# Side-chain replacements in a minibinder against Ala-tRNA(Pro) deacylase

The target was Ala-tRNA(Pro) deacylase from Chitinophaga terrae, possibly a single domain of the protein.

Target sequence: MFFVSEVKTTGPSTFNTPLQRMVYSLLEEKGVKFERVDNDPAITMENCIMIDQRLNMKTVKTLFLCNRQKTSFYLVVTTADKPFVTRDFSAALGIPRVSFAPVELLNSMLGTAVGAATIFGLLLDSNNHIQLVIDNDILAEEWYGCTDGTTTSYLKLPAAWVMDELIPLTGHTPKFVKL

Starting binder sequence: MTEEERAALRLQRAREMLAEFDPDDYEDDEDLVADAADELMDKYQIKFLDYQNVAEDLRAAVREARR

Folding the sequences together gives this model.
Amino acid sequence: MFFVSEVKTTGPSTFNTPLQRMVYSLLEEKGVKFERVDNDPAITMENCIMIDQRLNMKTVKTLFLCNRQKTSFYLVVTTADKPFVTRDFSAALGIPRVSFAPVELLNSMLGTAVGAATIFGLLLDSNNHIQLVIDNDILAEEWYGCTDGTTTSYLKLPAAWVMDELIPLTGHTPKFVKL
Amino acid sequence: MTEEERAALRLQRAREMLAEFDPDDYEDDEDLVADAADELMDKYQIKFLDYQNVAEDLRAAVREARR
Repeated sequence: MFFVSEVKTTGPSTFNTPLQRMVYSLLEEKGVKFERVDNDPAITMENCIMIDQRLNMKTVKTLFLCNRQKTSFYLVVTTADKPFVTRDFSAALGIPRVSFAPVELLNSMLGTAVGAATIFGLLLDSNNHIQLVIDNDILAEEWYGCTDGTTTSYLKLPAAWVMDELIPLTGHTPKFVKL
Repeated sequence: MTEEERAALRLQRAREMLAEFDPDDYEDDEDLVADAADELMDKYQIKFLDYQNVAEDLRAAVREARR
């Protein structure tokens, strides 16, 4: 049985990664009202549905892509219920074909692991090498659901805070597209 | 299913999917990987959290096929 904890309003007592520590340090510093759960590693869509139900939110899909030469990088945020096709994404932005970035770059550039990509990883992209791309359908939601940089804890955040405060703090200018 | 069993199944599926493509239709292996990944994730309804592992398995399968 997939485990999801009760809802919590405080950060964890220990951190597994530097990014996870940064996430909660930032949330505390900015006085952000958040909810979270601890969970077994979330691997399937059913796991994500159980997390979404516990937090009463919709977890976003966060994807890390790059071009063939690995000189252009994209962090894409879209709704979990929509299929994502790399060819269609490239066409929508009018860019050369992209593919999923190598795992080692997810670790080195975004401070996280497979299955745990999160918008908070942009805090580590101080040179603005990654283009944030946000699906317009994300803007309809009051709450923003994402990982804390691990596969074992998920956050419920005010969507307005993510859009108006977090993204500018990362130094990134998002592109908005319909996916 | 253990992590090892999941990884083995994932790699098996990548090899099978790659067999449905003609590598000679592609100038760049990354385009082949991207097309195969799109198709594989659709076929098996793979959760997008695992997409980078899918792509890595396909890259490995392409290297095997090119040997």

Nothing here rests on measurement; all structures and outcomes were predicted.

## p.Glu30Arg

Compared with the starting design, the binder carrying p.Glu30Arg showed a large predicted loss of affinity. Glu30, in binder helix 2, had hydrogen-bonded to target Ser99, whereas the arginine variant could not be placed on the target with confidence. Repulsion from the nearby target Arg68 and Arg97 was a plausible but uncertain cause. Glu30 stayed.

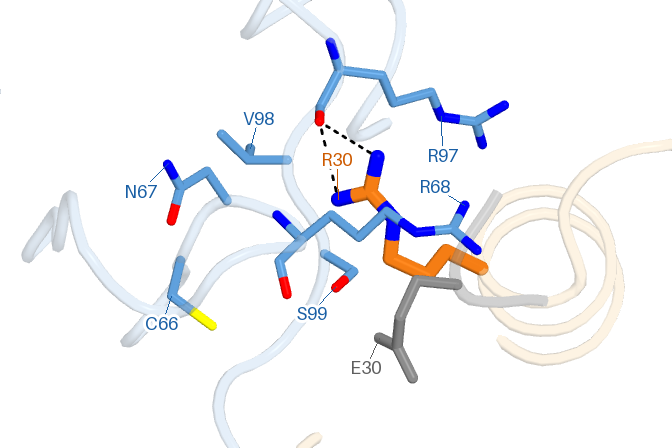
The p.Glu30Arg replacement near target Arg68, Arg97 and Ser99, with the old side chain gray, the new one orange and target residues blue. The close-ups each come from a single predicted structure, whose polar contacts are dashed; a bond that most other predictions lack is treated as absent in the text.

## p.Gln12Arg

Given p.Gln12Arg, the model expected improved binding. Neither side chain at this position in binder helix 1 touched the target consistently, so direct contacts did not explain the gain. Elsewhere, binder Ala34 gained a backbone hydrogen bond to target Arg97, while binder Leu49 lost one to target Gly115. This variant became the best design so far.

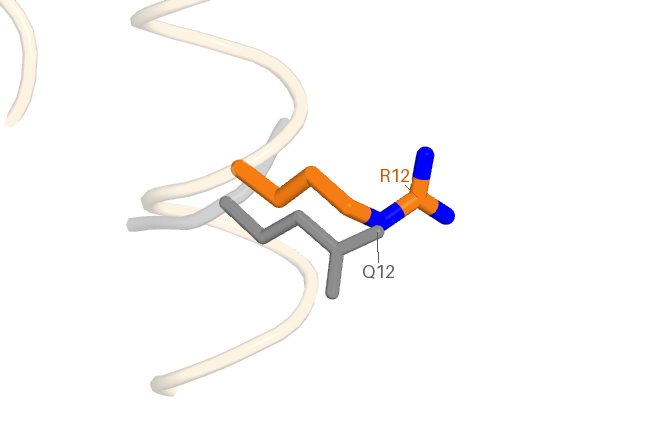
The p.Gln12Arg replacement, with no target residue near enough to be drawn.

## p.Gln52Tyr

The replacement p.Gln52Tyr greatly loosened the binder's predicted grip. Gln52, in binder helix 3, had hydrogen-bonded to the target backbone at Phe64 and Ala101 and rested against Val103 and Val114. Tyrosine added packing against target Phe64, Phe100 and Leu106, but lost the Ala101 bond and the Val103 contact. A rigid ring probably fitted this site less well than a slender, flexible amide. Gln52 was retained.

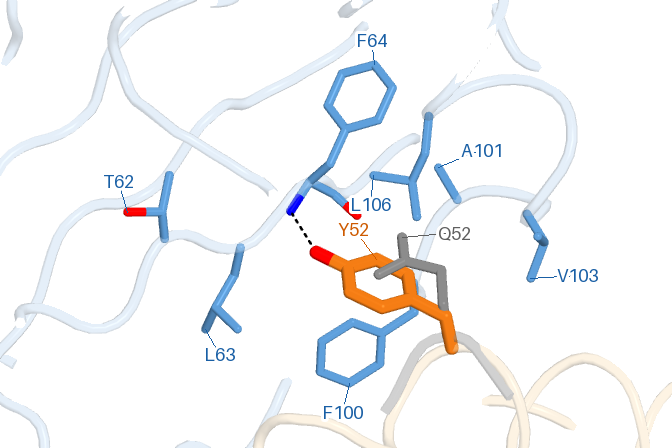
The p.Gln52Tyr replacement among target Phe64, Phe100, Ala101, Val103 and Leu106.

## p.Lys47Asp

With p.Lys47Asp, the modelled complex appeared more stable than that of the best design so far. Lys47, in the loop before binder helix 3, had lain against target Thr44 and Met45 and formed a salt bridge with Glu46. Aspartate kept the packing and hydrogen-bonded to the backbone of target Met45. A short carboxylate is well suited to accepting such a bond, which apparently outweighed facing the like charge of Glu46. Asp47 was carried forward alongside Arg12.

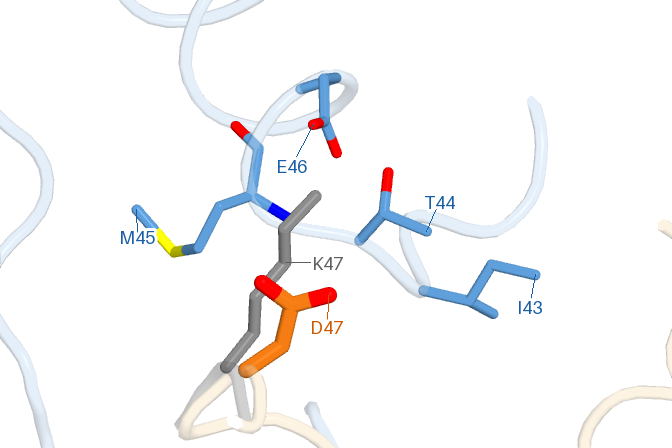
The p.Lys47Asp replacement beside target Thr44, Met45 and Glu46.

## p.Tyr51Phe

Relative to the best design so far, the binder carrying p.Tyr51Phe showed essentially no change in predicted affinity. Both rings, projecting from binder helix 3, packed against target Leu63 and Phe100. This hydrophobic surface seemed to have little use for the hydroxyl group. Tyr51 remained.

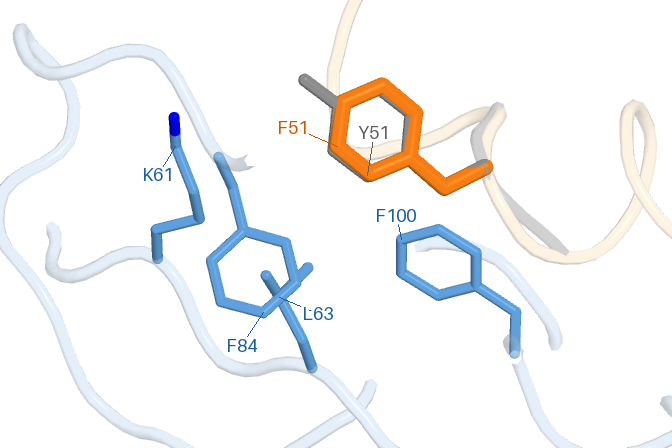
The p.Tyr51Phe replacement near target Leu63 and Phe100.

## p.Asp35Glu

For p.Asp35Glu, the model expected about the same binding. Asp35, in binder helix 2, had formed salt bridges with target Arg87 and Arg97; the longer glutamate paired only with Arg97. Keeping a negative charge at this basic patch may have mattered more than its exact reach. The replacement was not adopted.

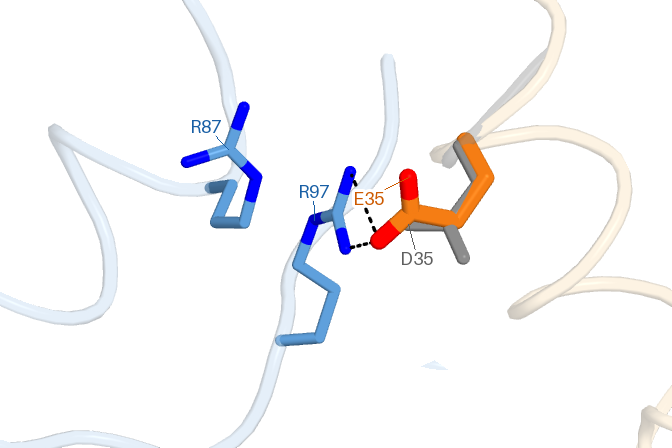
The p.Asp35Glu replacement facing target Arg87 and Arg97.

## p.Glu30Tyr

Altering the binder by p.Glu30Tyr left its predicted grip much as it was. Glu30 had leaned on target Arg68 and hydrogen-bonded to Ser99. Tyrosine bonded to the backbone of target Cys66 and Ser99 and lay against Asn67, Arg68 and Ser99. The position therefore needed no negative charge and tolerated bulk, which supported the idea that arginine's positive charge had been the problem. Glu30 stayed.

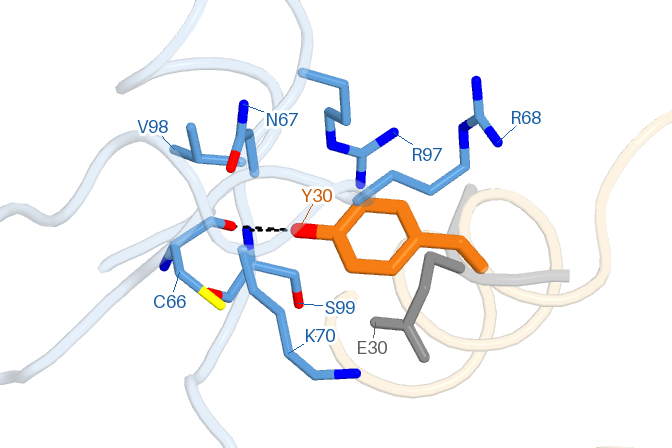
The p.Glu30Tyr replacement beside target Cys66, Asn67, Arg68 and Ser99.

## p.Glu56Leu

Carrying p.Glu56Leu, the complex appeared far less stable in the prediction. Glu56, in binder helix 3, had packed against target Val103 and hydrogen-bonded to its backbone, despite the like charge of target Glu104 nearby. Leucine, whose side chain cannot form hydrogen bonds, made no lasting contact. As at binder position 47, a backbone bond seemed worth some charge repulsion. Glu56 was kept.

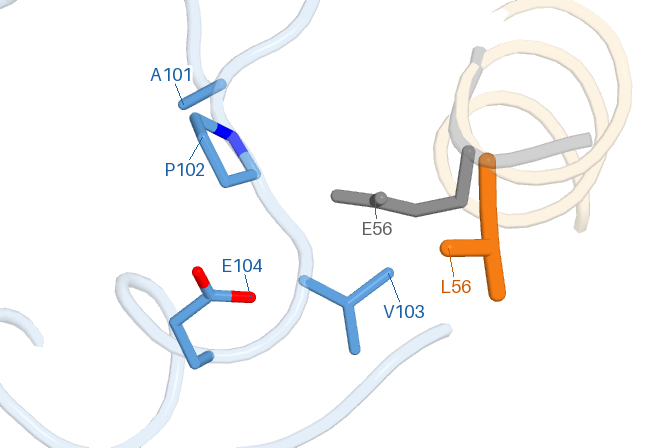
The p.Glu56Leu replacement near target Val103 and Glu104.

## p.Arg6His

Against the best design so far, the binder carrying p.Arg6His showed a loss of predicted affinity. Arg6, in binder helix 1, had only grazed target Ile43 and Thr44, while histidine settled against Ile43. That closer contact offered no explanation for the loss, and the replacement was dropped.

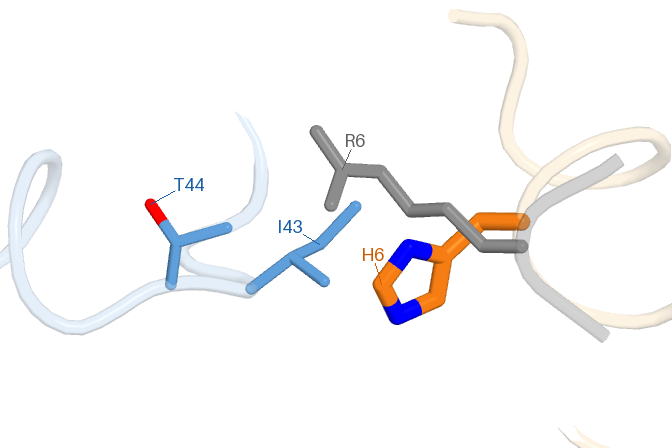
The p.Arg6His replacement near target Ile43 and Thr44.

## p.Asp47Leu

Given p.Asp47Leu, the model expected diminished binding. Leucine preserved this binder loop's packing against target Thr44 and Met45 and removed the negative charge beside Glu46, but it gave up the hydrogen bond to the Met45 backbone. Lysine and leucine both lacked that bond and both trailed aspartate, suggesting that it was the source of the advantage. Asp47 stayed.

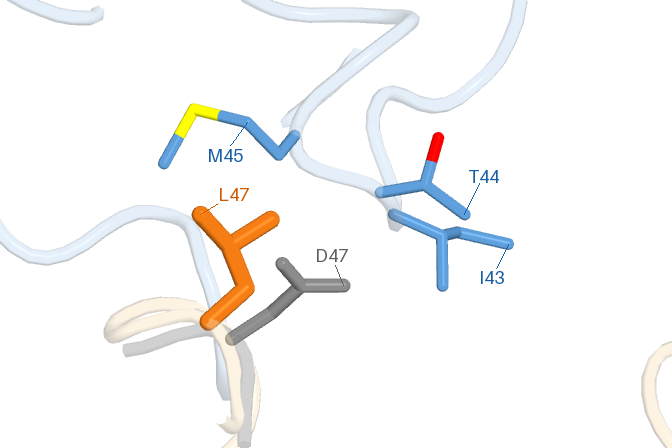
The p.Asp47Leu replacement beside target Thr44 and Met45.

## p.Met41Ile

The replacement p.Met41Ile tightened the binder's predicted grip. Methionine and isoleucine each packed against target Phe100 from binder helix 2. In the variant, binder Ala37 also reached that ring, while binder Gln52 lost touch with it. The stiffer, branched isoleucine may have seated the helix better, although the contacts did not settle this. Ile41 joined Arg12 and Asp47 in the best design so far.

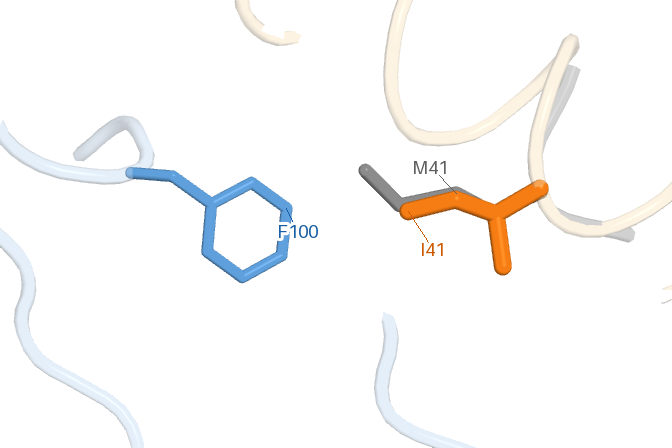
The p.Met41Ile replacement against target Phe100.

## p.Phe48Tyr

With p.Phe48Tyr, the modelled complex appeared about as stable as that of the best design so far. At the start of binder helix 3, either ring lay against target Met45, Lys61 and Leu63. The added hydroxyl found no hydrogen-bond partner on the target and seemed merely tolerated. Phe48 remained.

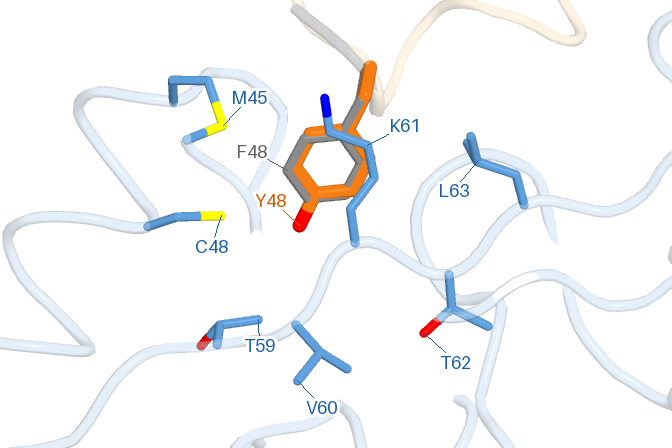
The p.Phe48Tyr replacement among target Met45, Lys61 and Leu63.

## p.Glu27Gln

The binder carrying p.Glu27Gln showed no real change in predicted affinity from the best design so far. Glu27, in the loop before binder helix 2, had only brushed target Arg68, and glutamine made no persistent contact. A charge so far out on the rim probably contributed little. Glu27 was left in place.

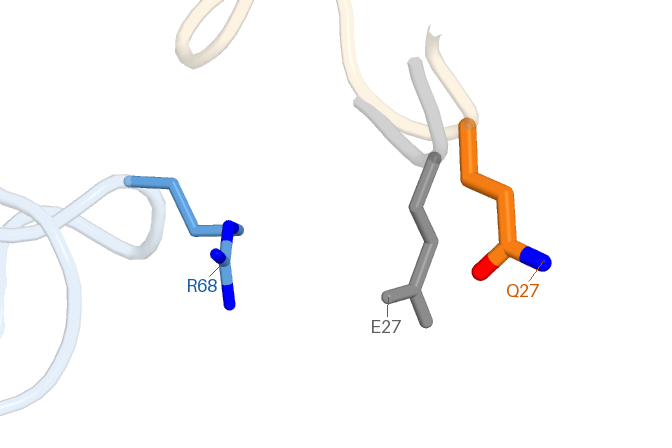
The p.Glu27Gln replacement near target Arg68.

## p.Ala55Phe

For p.Ala55Phe, the model expected sharply diminished binding. Ala55, in binder helix 3, had sat against target Phe100. Phenylalanine touched Ser99 as well, but binder Ala34 lost its contacts with target Arg97 and Ser99, and binder Ala37 parted from Phe100. The large ring probably pushed helix 2 out of position at a site with room only for a small residue. Ala55 was retained.

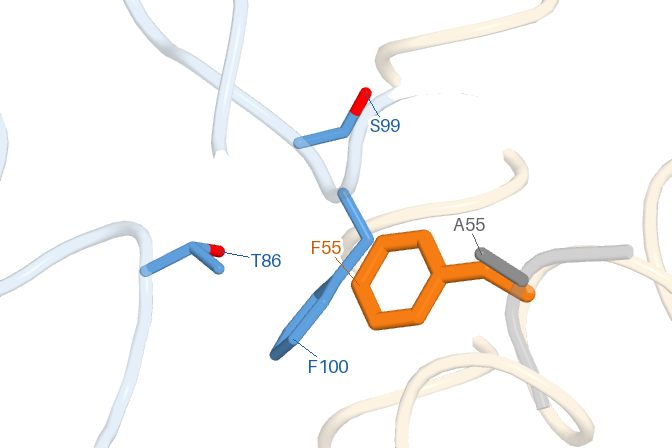
The p.Ala55Phe replacement beside target Ser99 and Phe100.

## p.Arg59Lys

Altering the binder by p.Arg59Lys greatly loosened its predicted grip. Arg59, in binder helix 3, had hydrogen-bonded to target Ser99 and the Phe100 backbone while resting on Pro102. Lysine only skimmed Phe100 and Pro102, and binder Glu30 and Ala34 also lost hold of target Ser99. Positive charge alone was apparently no substitute for arginine's reach and broad, hydrogen-donating guanidinium group. Arg59 stayed.

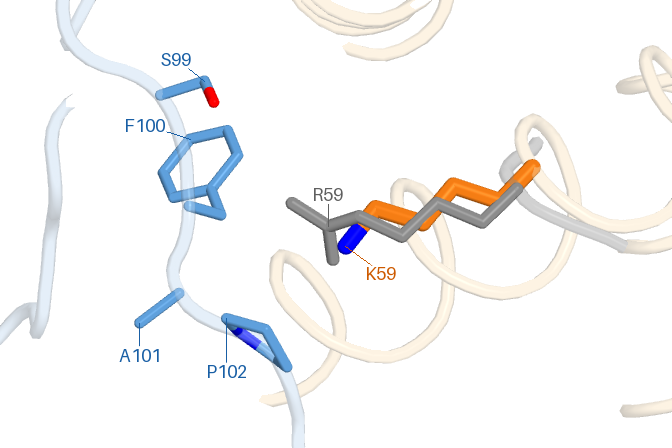
The p.Arg59Lys replacement near target Ser99, Phe100 and Pro102.

## p.Tyr51Phe in the Ile41 design

Carrying p.Tyr51Phe, now alongside Ile41, the modelled complex appeared about as stable as that of the best design so far. Phenylalanine again reproduced tyrosine's packing against target Leu63 and Phe100, so the hydroxyl seemed dispensable in this setting too. Tyr51 was kept.

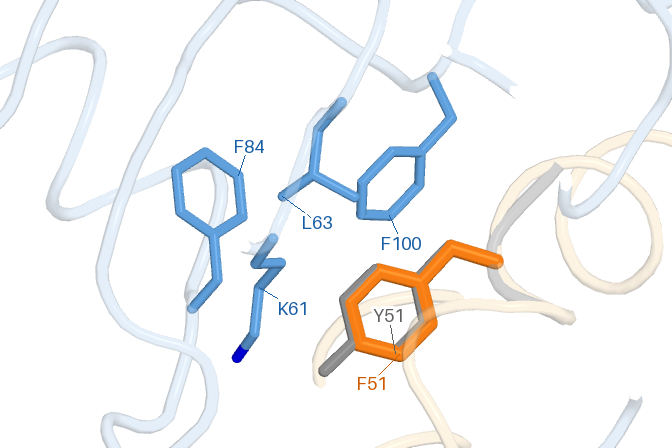
The p.Tyr51Phe replacement with target Lys61, Leu63, Phe84 and Phe100.

## p.Arg59Tyr

Compared with the best design so far, the binder carrying p.Arg59Tyr showed a loss of predicted affinity. Tyrosine kept none of arginine's contacts with target Ser99, Phe100 and Pro102, and binder Glu30 and Ala34 again let go of Ser99. This reinforced the inference that arginine anchored that target loop, though the contacts did not explain why tyrosine cost less than lysine. Arg59 remained.

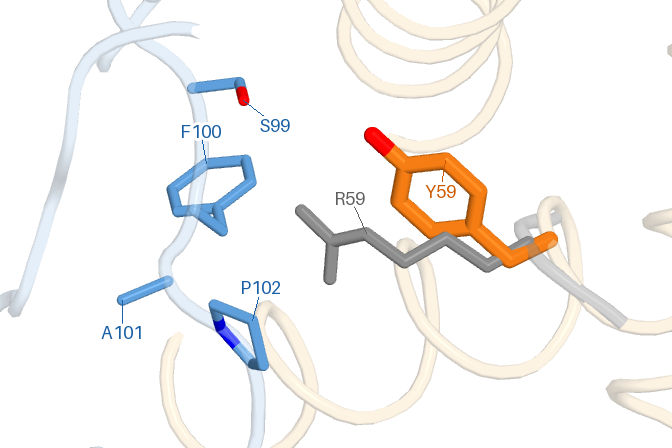
The p.Arg59Tyr replacement near target Ser99, Phe100 and Pro102.

## p.Phe48Gln

Given p.Phe48Gln, the model expected weaker binding. Glutamine still touched target Met45 and Lys61 and added a hydrogen bond to Lys61, but it lost phenylalanine's packing against Leu63. Since tyrosine had kept that contact and been tolerated, covering the hydrophobic patch seemed more valuable than the new polar bond. Phe48 was retained.

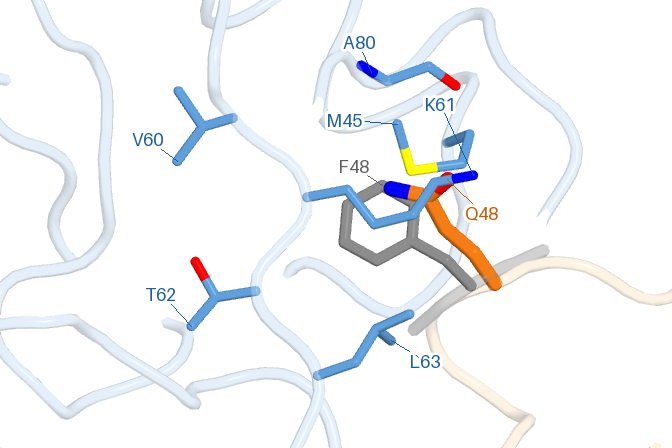
The p.Phe48Gln replacement among target Met45, Lys61 and Leu63.

## The final design and what the target asked of a binder

The best design overall carried p.Gln12Arg+p.Met41Ile+p.Lys47Asp. It was predicted to bind far better than the starting design, and its interface was modelled with confidence.

Final binder sequence: MTEEERAALRLRRAREMLAEFDPDDYEDDEDLVADAADELIDKYQIDFLDYQNVAEDLRAAVREARR

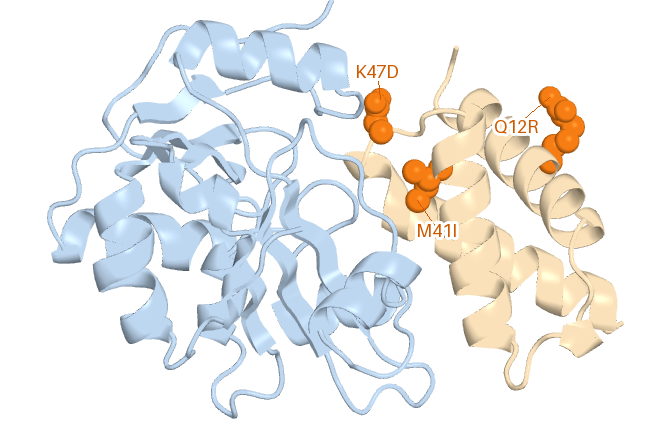
The whole final complex, with the target pale blue, the binder pale orange and the side chains that differ from the start shown as orange spheres.

The predictions favored a close-fitting hydrophobic core. Binder Ala37, Ile41, Tyr51 and Ala55 surrounded target Phe100, with isoleucine preferred to methionine at 41 and a small residue preferred at 55. Either phenylalanine or tyrosine served at binder positions 48 and 51, against target Leu63.

Around that core, they favored side chains able to hydrogen-bond to the target backbone: binder Asp47 to Met45, Gln52 to Phe64, Glu56 to Val103 and Arg59 to Phe100. Binder Asp31, Asp35 and Asp38 met the basic surface of target Arg68, Arg87 and Arg97, although only position 35 was varied, and it accepted either acid. Binder Arg12 was favored without a direct contact to explain it.

The predictions argued against arginine at binder position 30, large rings at 52 and 55, leucine at 47 and 56, glutamine at 48, histidine at 6, and lysine or tyrosine at 59. Extra contacts offered little predicted benefit when they came at the cost of backbone hydrogen bonds or core packing.